# Minibinder mutations against a Nitrospirota cyclic nucleotide-binding domain

The target was a cyclic nucleotide-binding domain protein from Nitrospirota, possibly represented here by a single domain. Its site combined a largely hydrophobic helical face with neighbouring strands bearing both nonpolar and acidic side chains. All structures of the complex were modelled, and every binding outcome is a prediction drawn from them, not a measurement.

Target sequence: MRRIVVKQSYKDGQTILKEGSFGEGTYLILEGKVRIIKTIQGELVEIAHLEKGDYFGEMSFLDRQPRSASAVAEGNVVLGIIDKDFLEEEISKTSEEFRLLLYTLVERLRQTTSALVTLRAENHILKK

Starting 90-residue binder: MASSRRLSDLSREELQAAIKAVFEKRRKQLQELKSDSEEQRELIKEAIDVADELLEHIENDEEFLEELGKYGLVDIVSGAINQIIKIAKN

The predicted pose of the binder on its target:
Amino acid sequence: MRRIVVKQSYKDGQTILKEGSFGEGTYLILEGKVRIIKTIQGELVEIAHLEKGDYFGEMSFLDRQPRSASAVAEGNVVLGIIDKDFLEEEISKTSEEFRLLLYTLVERLRQTTSALVTLRAENHILKK
Amino acid sequence: MASSRRLSDLSREELQAAIKAVFEKRRKQLQELKSDSEEQRELIKEAIDVADELLEHIENDEEFLEELGKYGLVDIVSGAINQIIKIAKN
Repeated sequence: MRRIVVKQSYKDGQTILKEGSFGEGTYLILEGKVRIIKTIQGELVEIAHLEKGDYFGEMSFLDRQPRSASAVAEGNVVLGIIDKDFLEEEISKTSEEFRLLLYTLVERLRQTTSALVTLRAENHILKK
Repeated sequence: MASSRRLSDLSREELQAAIKAVFEKRRKQLQELKSDSEEQRELIKEAIDVADELLEHIENDEEFLEELGKYGLVDIVSGAINQIIKIAKN
């Protein structure tokens, strides 16, 4: 069961997360679609296309990182926002063993995602 | 729906099977990805390795299984893997 604090609505073309910003939170797409877009040499390049049931945003519960890409609403979008502070507080009550393992695995996924976004952006540049 | 149950309502064996199914599906999706890029294949392999480590702990670590089944963590971690899948497909 996921913990959703707030539902928020977005209109077509509205920026949910901006490349280079320091946003917090994990988002679940409840309705609609979201484009993951990176600016490359002045052009907007769609890196991923997400739909209902997909998550996006910061997956690390420990680190704040600047966003490597923007998330933009396609059509009308409703998001569930997972409260990072609530989740971190509840996880803090678990054993150190569980926390270290969970955070290590999640961090590996976050690093893989970041590397993959970078790689796809670089491939776009090289093919131009 | 007659099968609509929360994870917290399941026996340990039922919880284990449900969570394994989630990550086994993600692992299979990762394995089915095709890429001409060696660098991308290495990143996909890293995600597969994470899925394998999750599955090992889900199978063999009762505390890990129990705690992972709380607070929507299964959905969050599974979603992180799915994000990798969606990016790699484009």

Each round introduced mutations into the incumbent, the best binder up to that point, and was judged against it.

## The helical face and its rim

Round 1 combined L7W, Q40F and I76Y, leaving predicted binding essentially unchanged. Binder W7 made no steady contact, while F40 in helix 2 added target L119 to the existing contact with L116. In helix 4, Y76 kept target F61, traded I82 for M59, L87 and V106, and hydrogen-bonded to the M59 backbone. These contacts brought no evident net benefit, and the starting design was retained.

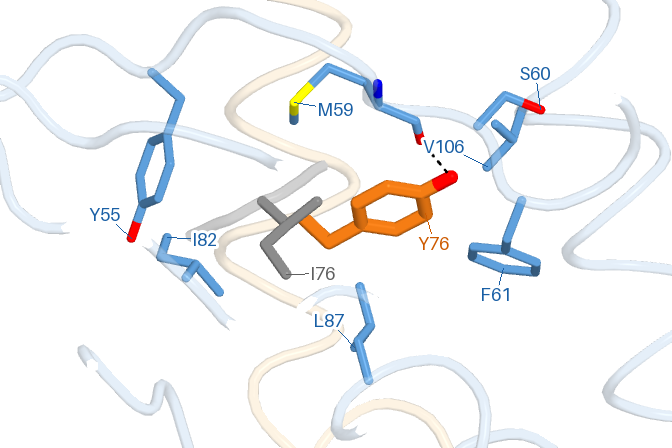
I76Y near target M59, F61, L87 and V106, with the old side chain gray, the new one orange and target residues blue. The close-ups each come from a single predicted structure, whose polar contacts are dashed; some don't hold up in repeat predictions, and the text doesn't count them.

In round 2, E42A, Y71P and Q83L together were expected to enhance affinity. Binder position 42 made no steady contact before or after, and the loop proline rested on target F86 where tyrosine had met E90. In helix 4, L83 kept target T113 and gained L50, plausibly because leucine suits nonpolar neighbours better than glutamine does. No mutation was isolated, and all three were carried forward in the new incumbent.

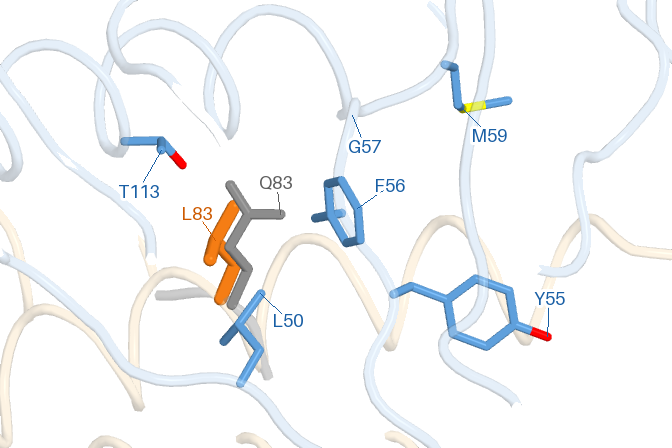
Q83L among target L50, Y55, M59 and T113.

Round 3, with Q40E and E46D in helix 2, had little effect on predicted affinity. Binder E40 gained contact with target L119 and a salt bridge to R120, but the shorter D46 lost the bridge to target R108. Gain and loss may have cancelled, or both mattered little. The incumbent stayed.

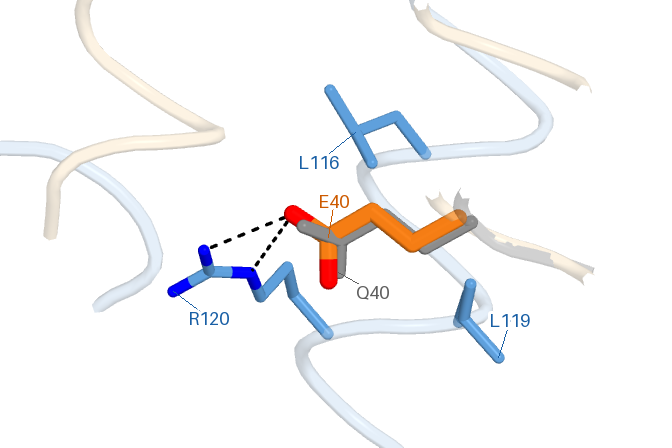
Q40E beside target L116, L119 and R120.

Predicted binding was weaker in round 4, which introduced L54F, E67Y and K89E. Binder F54 reached target L102 as well as L105, and position 89 remained peripheral. In helix 3, Y67 still lay against target T94 and F98 but lacked glutamate's hydrogen bond to the S95 backbone, and binder E63 also lost its bond to S95. Those losses, or poor accommodation of the rings, may explain why the set was not kept.

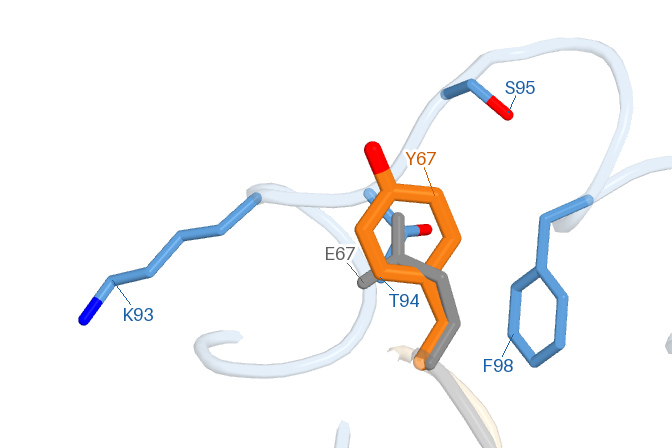
E67Y near target T94, S95 and F98.

Round 5 made E46M, D49N and V50A in helix 2, with no appreciable shift in predicted affinity. Binder M46 gave up the salt bridge to target R108, N49 made no steady contact, and A50 only grazed target L105, R108 and L109, where valine had been well seated. This stretch appeared tolerant, but the mutations were not adopted.

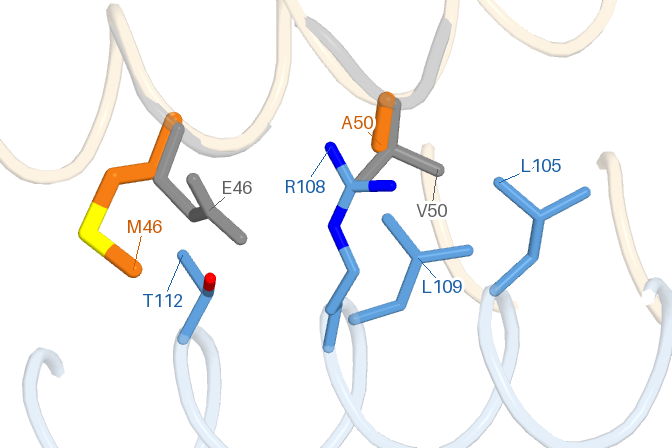
V50A and E46M opposite target L105, R108, L109 and T112.

E39V and I84L, in round 6, left predicted binding comparable to the incumbent's. Binder V39 largely withdrew from target L119. Leucine at helix 4 position 84 kept target T112 and exchanged L109 and T113 for L116, suggesting that either isomer could serve on this surface. The incumbent was retained.

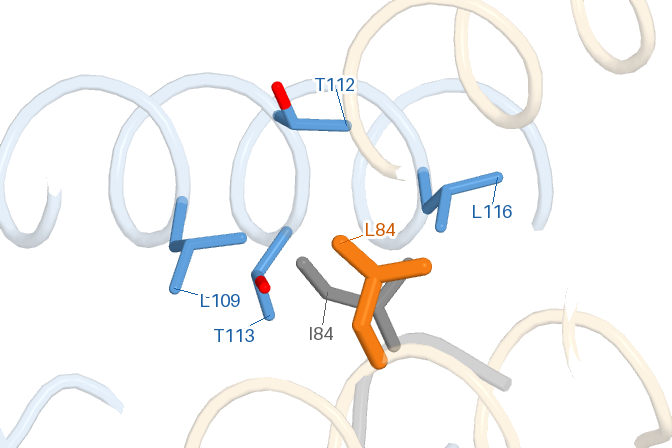
I84L against target L109, T112, T113 and L116.

## Helix 4 and the target strands

The round 7 pair, L54V and K86E, was expected to reduce affinity and was set aside. The smaller binder V54 lost most of its contact with target L105. Binder K86 had lain on target L50 and formed salt bridges with E51 and D54, whereas glutamate touched only A48. Reversing a charge beside an acidic patch was a likely cost, although the lost helix 2 packing could also have contributed.

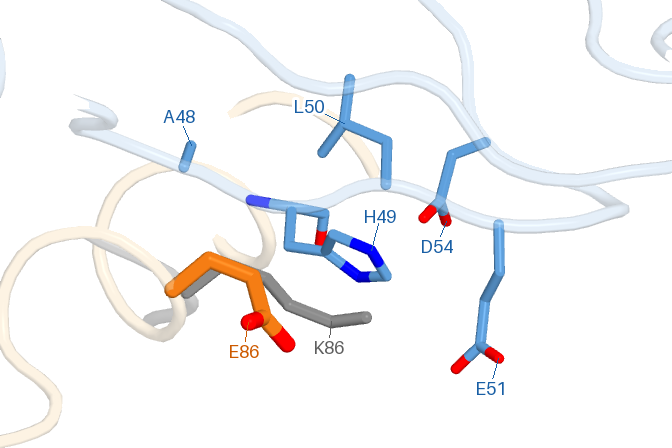
K86E near target A48, L50, E51 and D54.

Round 8 tested E67D and N90R, which were neutral for predicted binding and were not kept. Binder D67 preserved the hydrogen bond to the target S95 backbone and added one to its side chain, while binder E63 lost its own. At the C-terminus, R90 exchanged contacts with target I47 for packing on A48 and a salt bridge to target E46, without evident advantage.

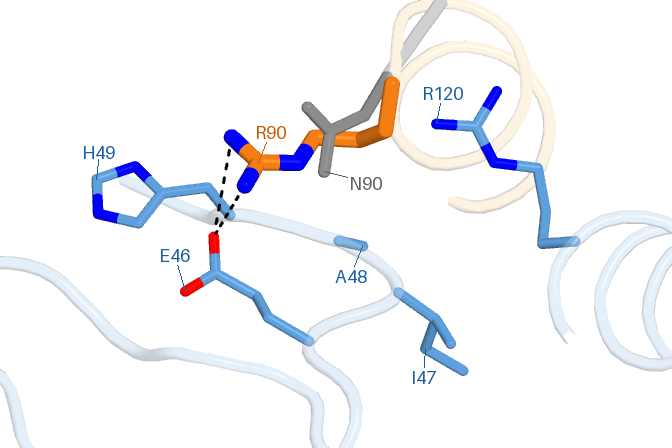
N90R beside target E46, I47, A48 and R120.

With V77E and A88S in round 9, predicted binding was far weaker, and the binder could not be placed reliably on the target. In the incumbent, helix 4 residue V77 lay at the edge of contact with target L102, V106 and L109, and A88 close to L116 and R120. A charge facing that hydrophobic cluster was a plausible cause, though the serine was not tested separately. Both were discarded.

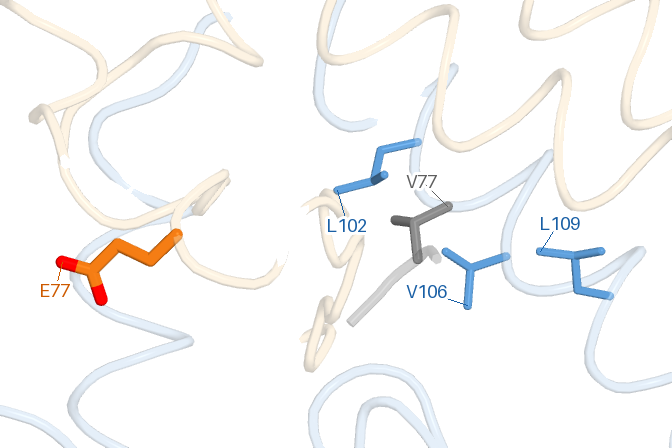
V77E near target L102, V106 and L109, with the variant superimposed on the earlier design's pose.

Round 10 brought V77R, N82D and A88R, which were expected to reduce affinity greatly and yielded no dependable binding mode. Binder position 77 again carried a charge, now positive, and position 88 became much bulkier. Binder N82 had hydrogen-bonded to target D54, which an aspartate might repel. The rejected sets together suggested that 77 should stay nonpolar, without excluding a need for alanine at 88.

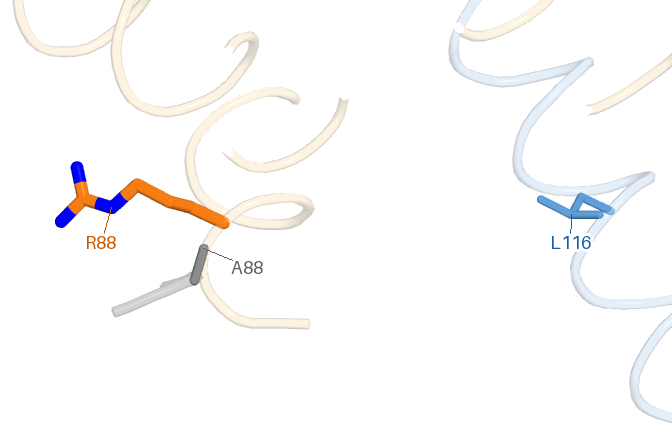
A88R near target L116.

In round 11, E46N and N90S made little difference to predicted affinity, and the incumbent stood. Binder N46 lost the salt bridge to target R108, again suggesting that it was dispensable. Binder S90 no longer packed against target I47 but kept the hydrogen bonds to the I47 backbone and to R120.

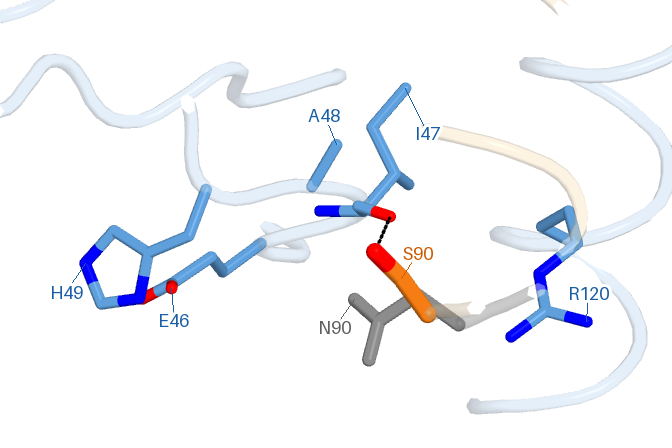
N90S beside target I47 and R120.

Round 12 combined D75L, G79Y and N90Y, and predicted binding weakened. Binder L75 still touched target Y55 but could not hydrogen-bond to it as aspartate had, and Y79 placed a ring against Y55 where glycine had left space. Binder Y90 spread along target E46 to H49 and hydrogen-bonded to E46. The lost bond or crowding at Y55 may have outweighed this added contact, and the set was dropped.

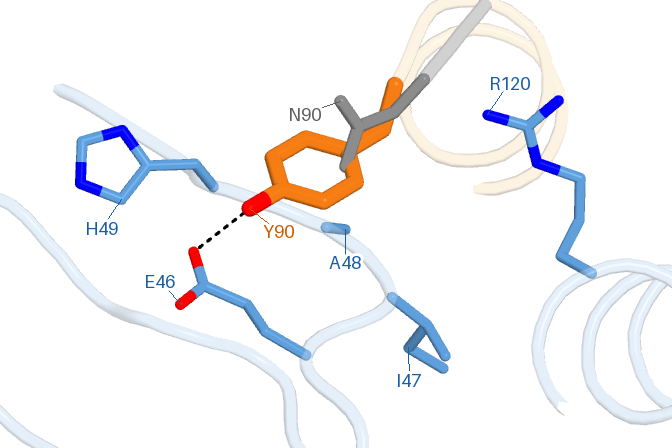
N90Y along target E46, I47, A48 and H49.

## The flanking helices and loops

L68M and I81T, in round 13, held predicted affinity about level and were not adopted. In helix 3, methionine took over leucine's contact with target F98, a conservative hydrophobic exchange. In helix 4, T81 only brushed target L109, so isoleucine's fuller contact seemed not to be essential.

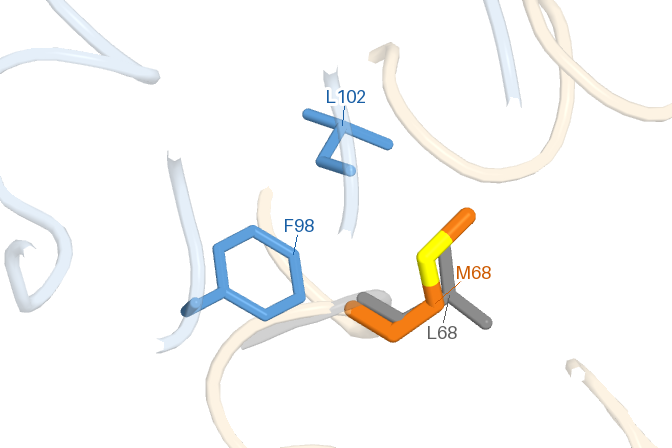
L68M near target F98 and L102.

No clear change in predicted binding followed E39S, D49N and H57F in round 14. Binder S39 still met target L119, N49 stayed at the fringe of R108, and F57 lay on L101 as histidine had. With these helix 2 contacts much the same, the incumbent remained.

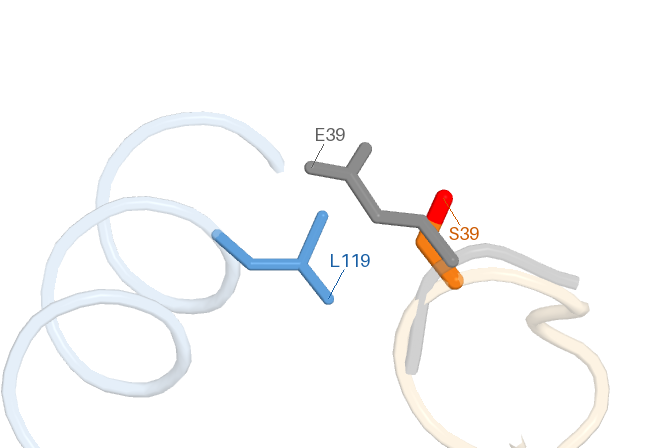
E39S beside target L119.

Round 15 introduced E46L, H57Y and G79V, which were expected to reduce affinity and were rejected. Binder L46 lost the bridge to target R108, a loss tolerated earlier. Binder Y57 still met target L101, although nearby binder L54 lost contact with L105. Binder V79 pressed on target Y55. Both replacements of G79 thus accompanied weaker predicted binding, suggesting limited room, though neither was made alone.

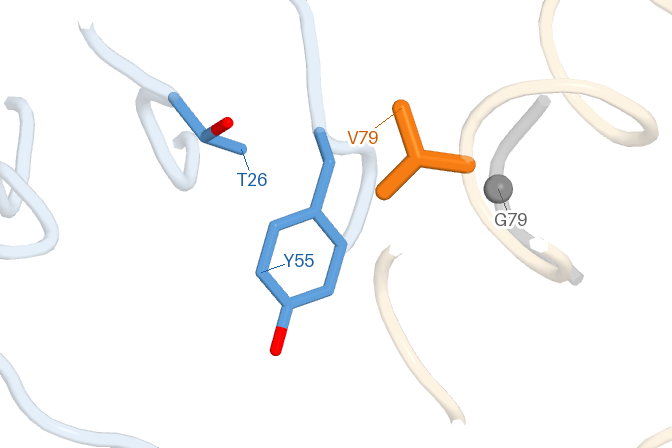
G79V near target T26 and Y55.

Predicted affinity was largely unaffected by E63D and N90M in round 16, and neither was kept. Binder D63 lost both the hydrogen bond to target S95 and an unfavourable approach to E97, while binder E67 gained a bond to the S95 side chain. Binder M90 lay across target E46, I47, A48 and R120 but lost the bond to the I47 backbone.

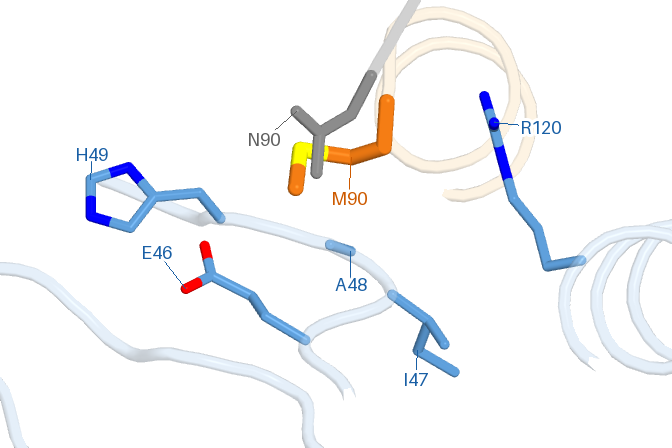
M90, introduced by N90M, among target E46, I47, A48 and R120.

In round 17, E39K and K70R gave stronger predicted binding. Binder K39 touched target L119 just as glutamate had. In the loop before helix 4, K70 had only skimmed target K93 and T94, whereas arginine formed a salt bridge with E90 and packed against K93 despite their like charges. Binder P71 also gained contact with target E90, and I84 with L116. The new bridge offered a plausible explanation, but the pair was not separated, and both entered the new incumbent.

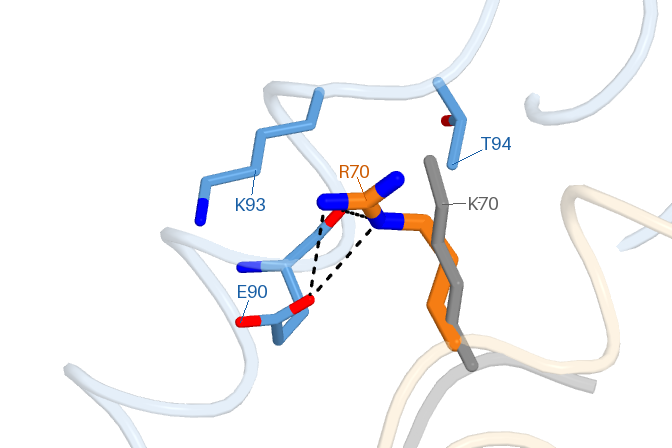
K70R near target E90, K93 and T94.

Round 18, with L65V and N90S, left predicted binding about the same, so the incumbent was retained. Position 65 in binder helix 3 made no steady contact with either side chain. Binder S90 added a hydrogen bond to the target I47 backbone, while binder E63 lost target S95 and binder A80 lost M59.

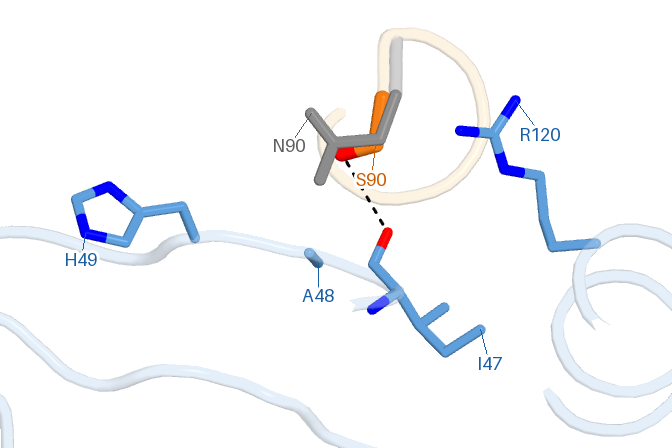
N90S near target I47, A48, H49 and R120.

## The resulting interface

The best design was the round 17 incumbent, carrying E39K, E42A, K70R, Y71P and Q83L. Its predicted binding was far stronger than that of the starting design, and its interface was modelled with confidence.

Final binder: MASSRRLSDLSREELQAAIKAVFEKRRKQLQELKSDSEKQRALIKEAIDVADELLEHIENDEEFLEELGRPGLVDIVSGAINLIIKIAKN

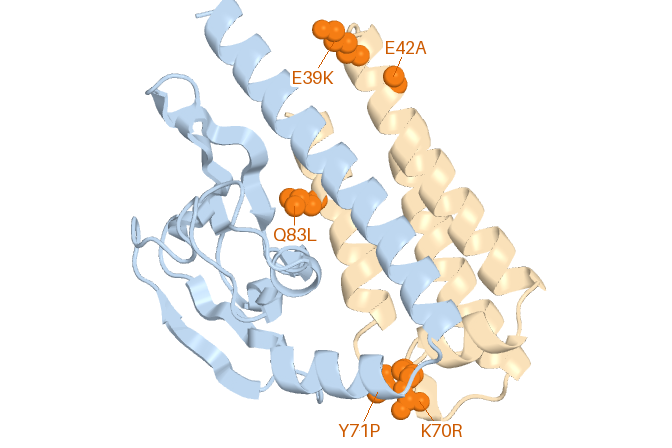
The whole final complex, with the target pale blue, the binder pale orange and side chains that differ from the start shown as orange spheres.

## What the target wants from a binder

The predictions favoured nonpolar coverage of the target face running from F98 to L116. Binder L43, L54, F64, L68, L73, I84 and I87 supplied much of it, with I76 against target F61 and L87, and L83 against L50 and T113. Several of these were never varied, and most other preferences were inferred from combined mutations.

Around that core, the models favoured complementary polar groups: binder K86 by target E51 and D54, R70 by E90, and an acidic residue at 67 to hydrogen-bond with S95. Proline at 71 also belonged to a favoured set. Binder positions 39, 40, 46 and 90 accepted varied side chains, and extra contacts there did not reliably raise predicted affinity.

The predictions argued most strongly against charge at binder position 77 together with a replacement for A88. They also disfavoured sets that added a side chain at G79, made position 86 acidic, put tyrosine at 67, or exchanged L54 for a larger or smaller residue.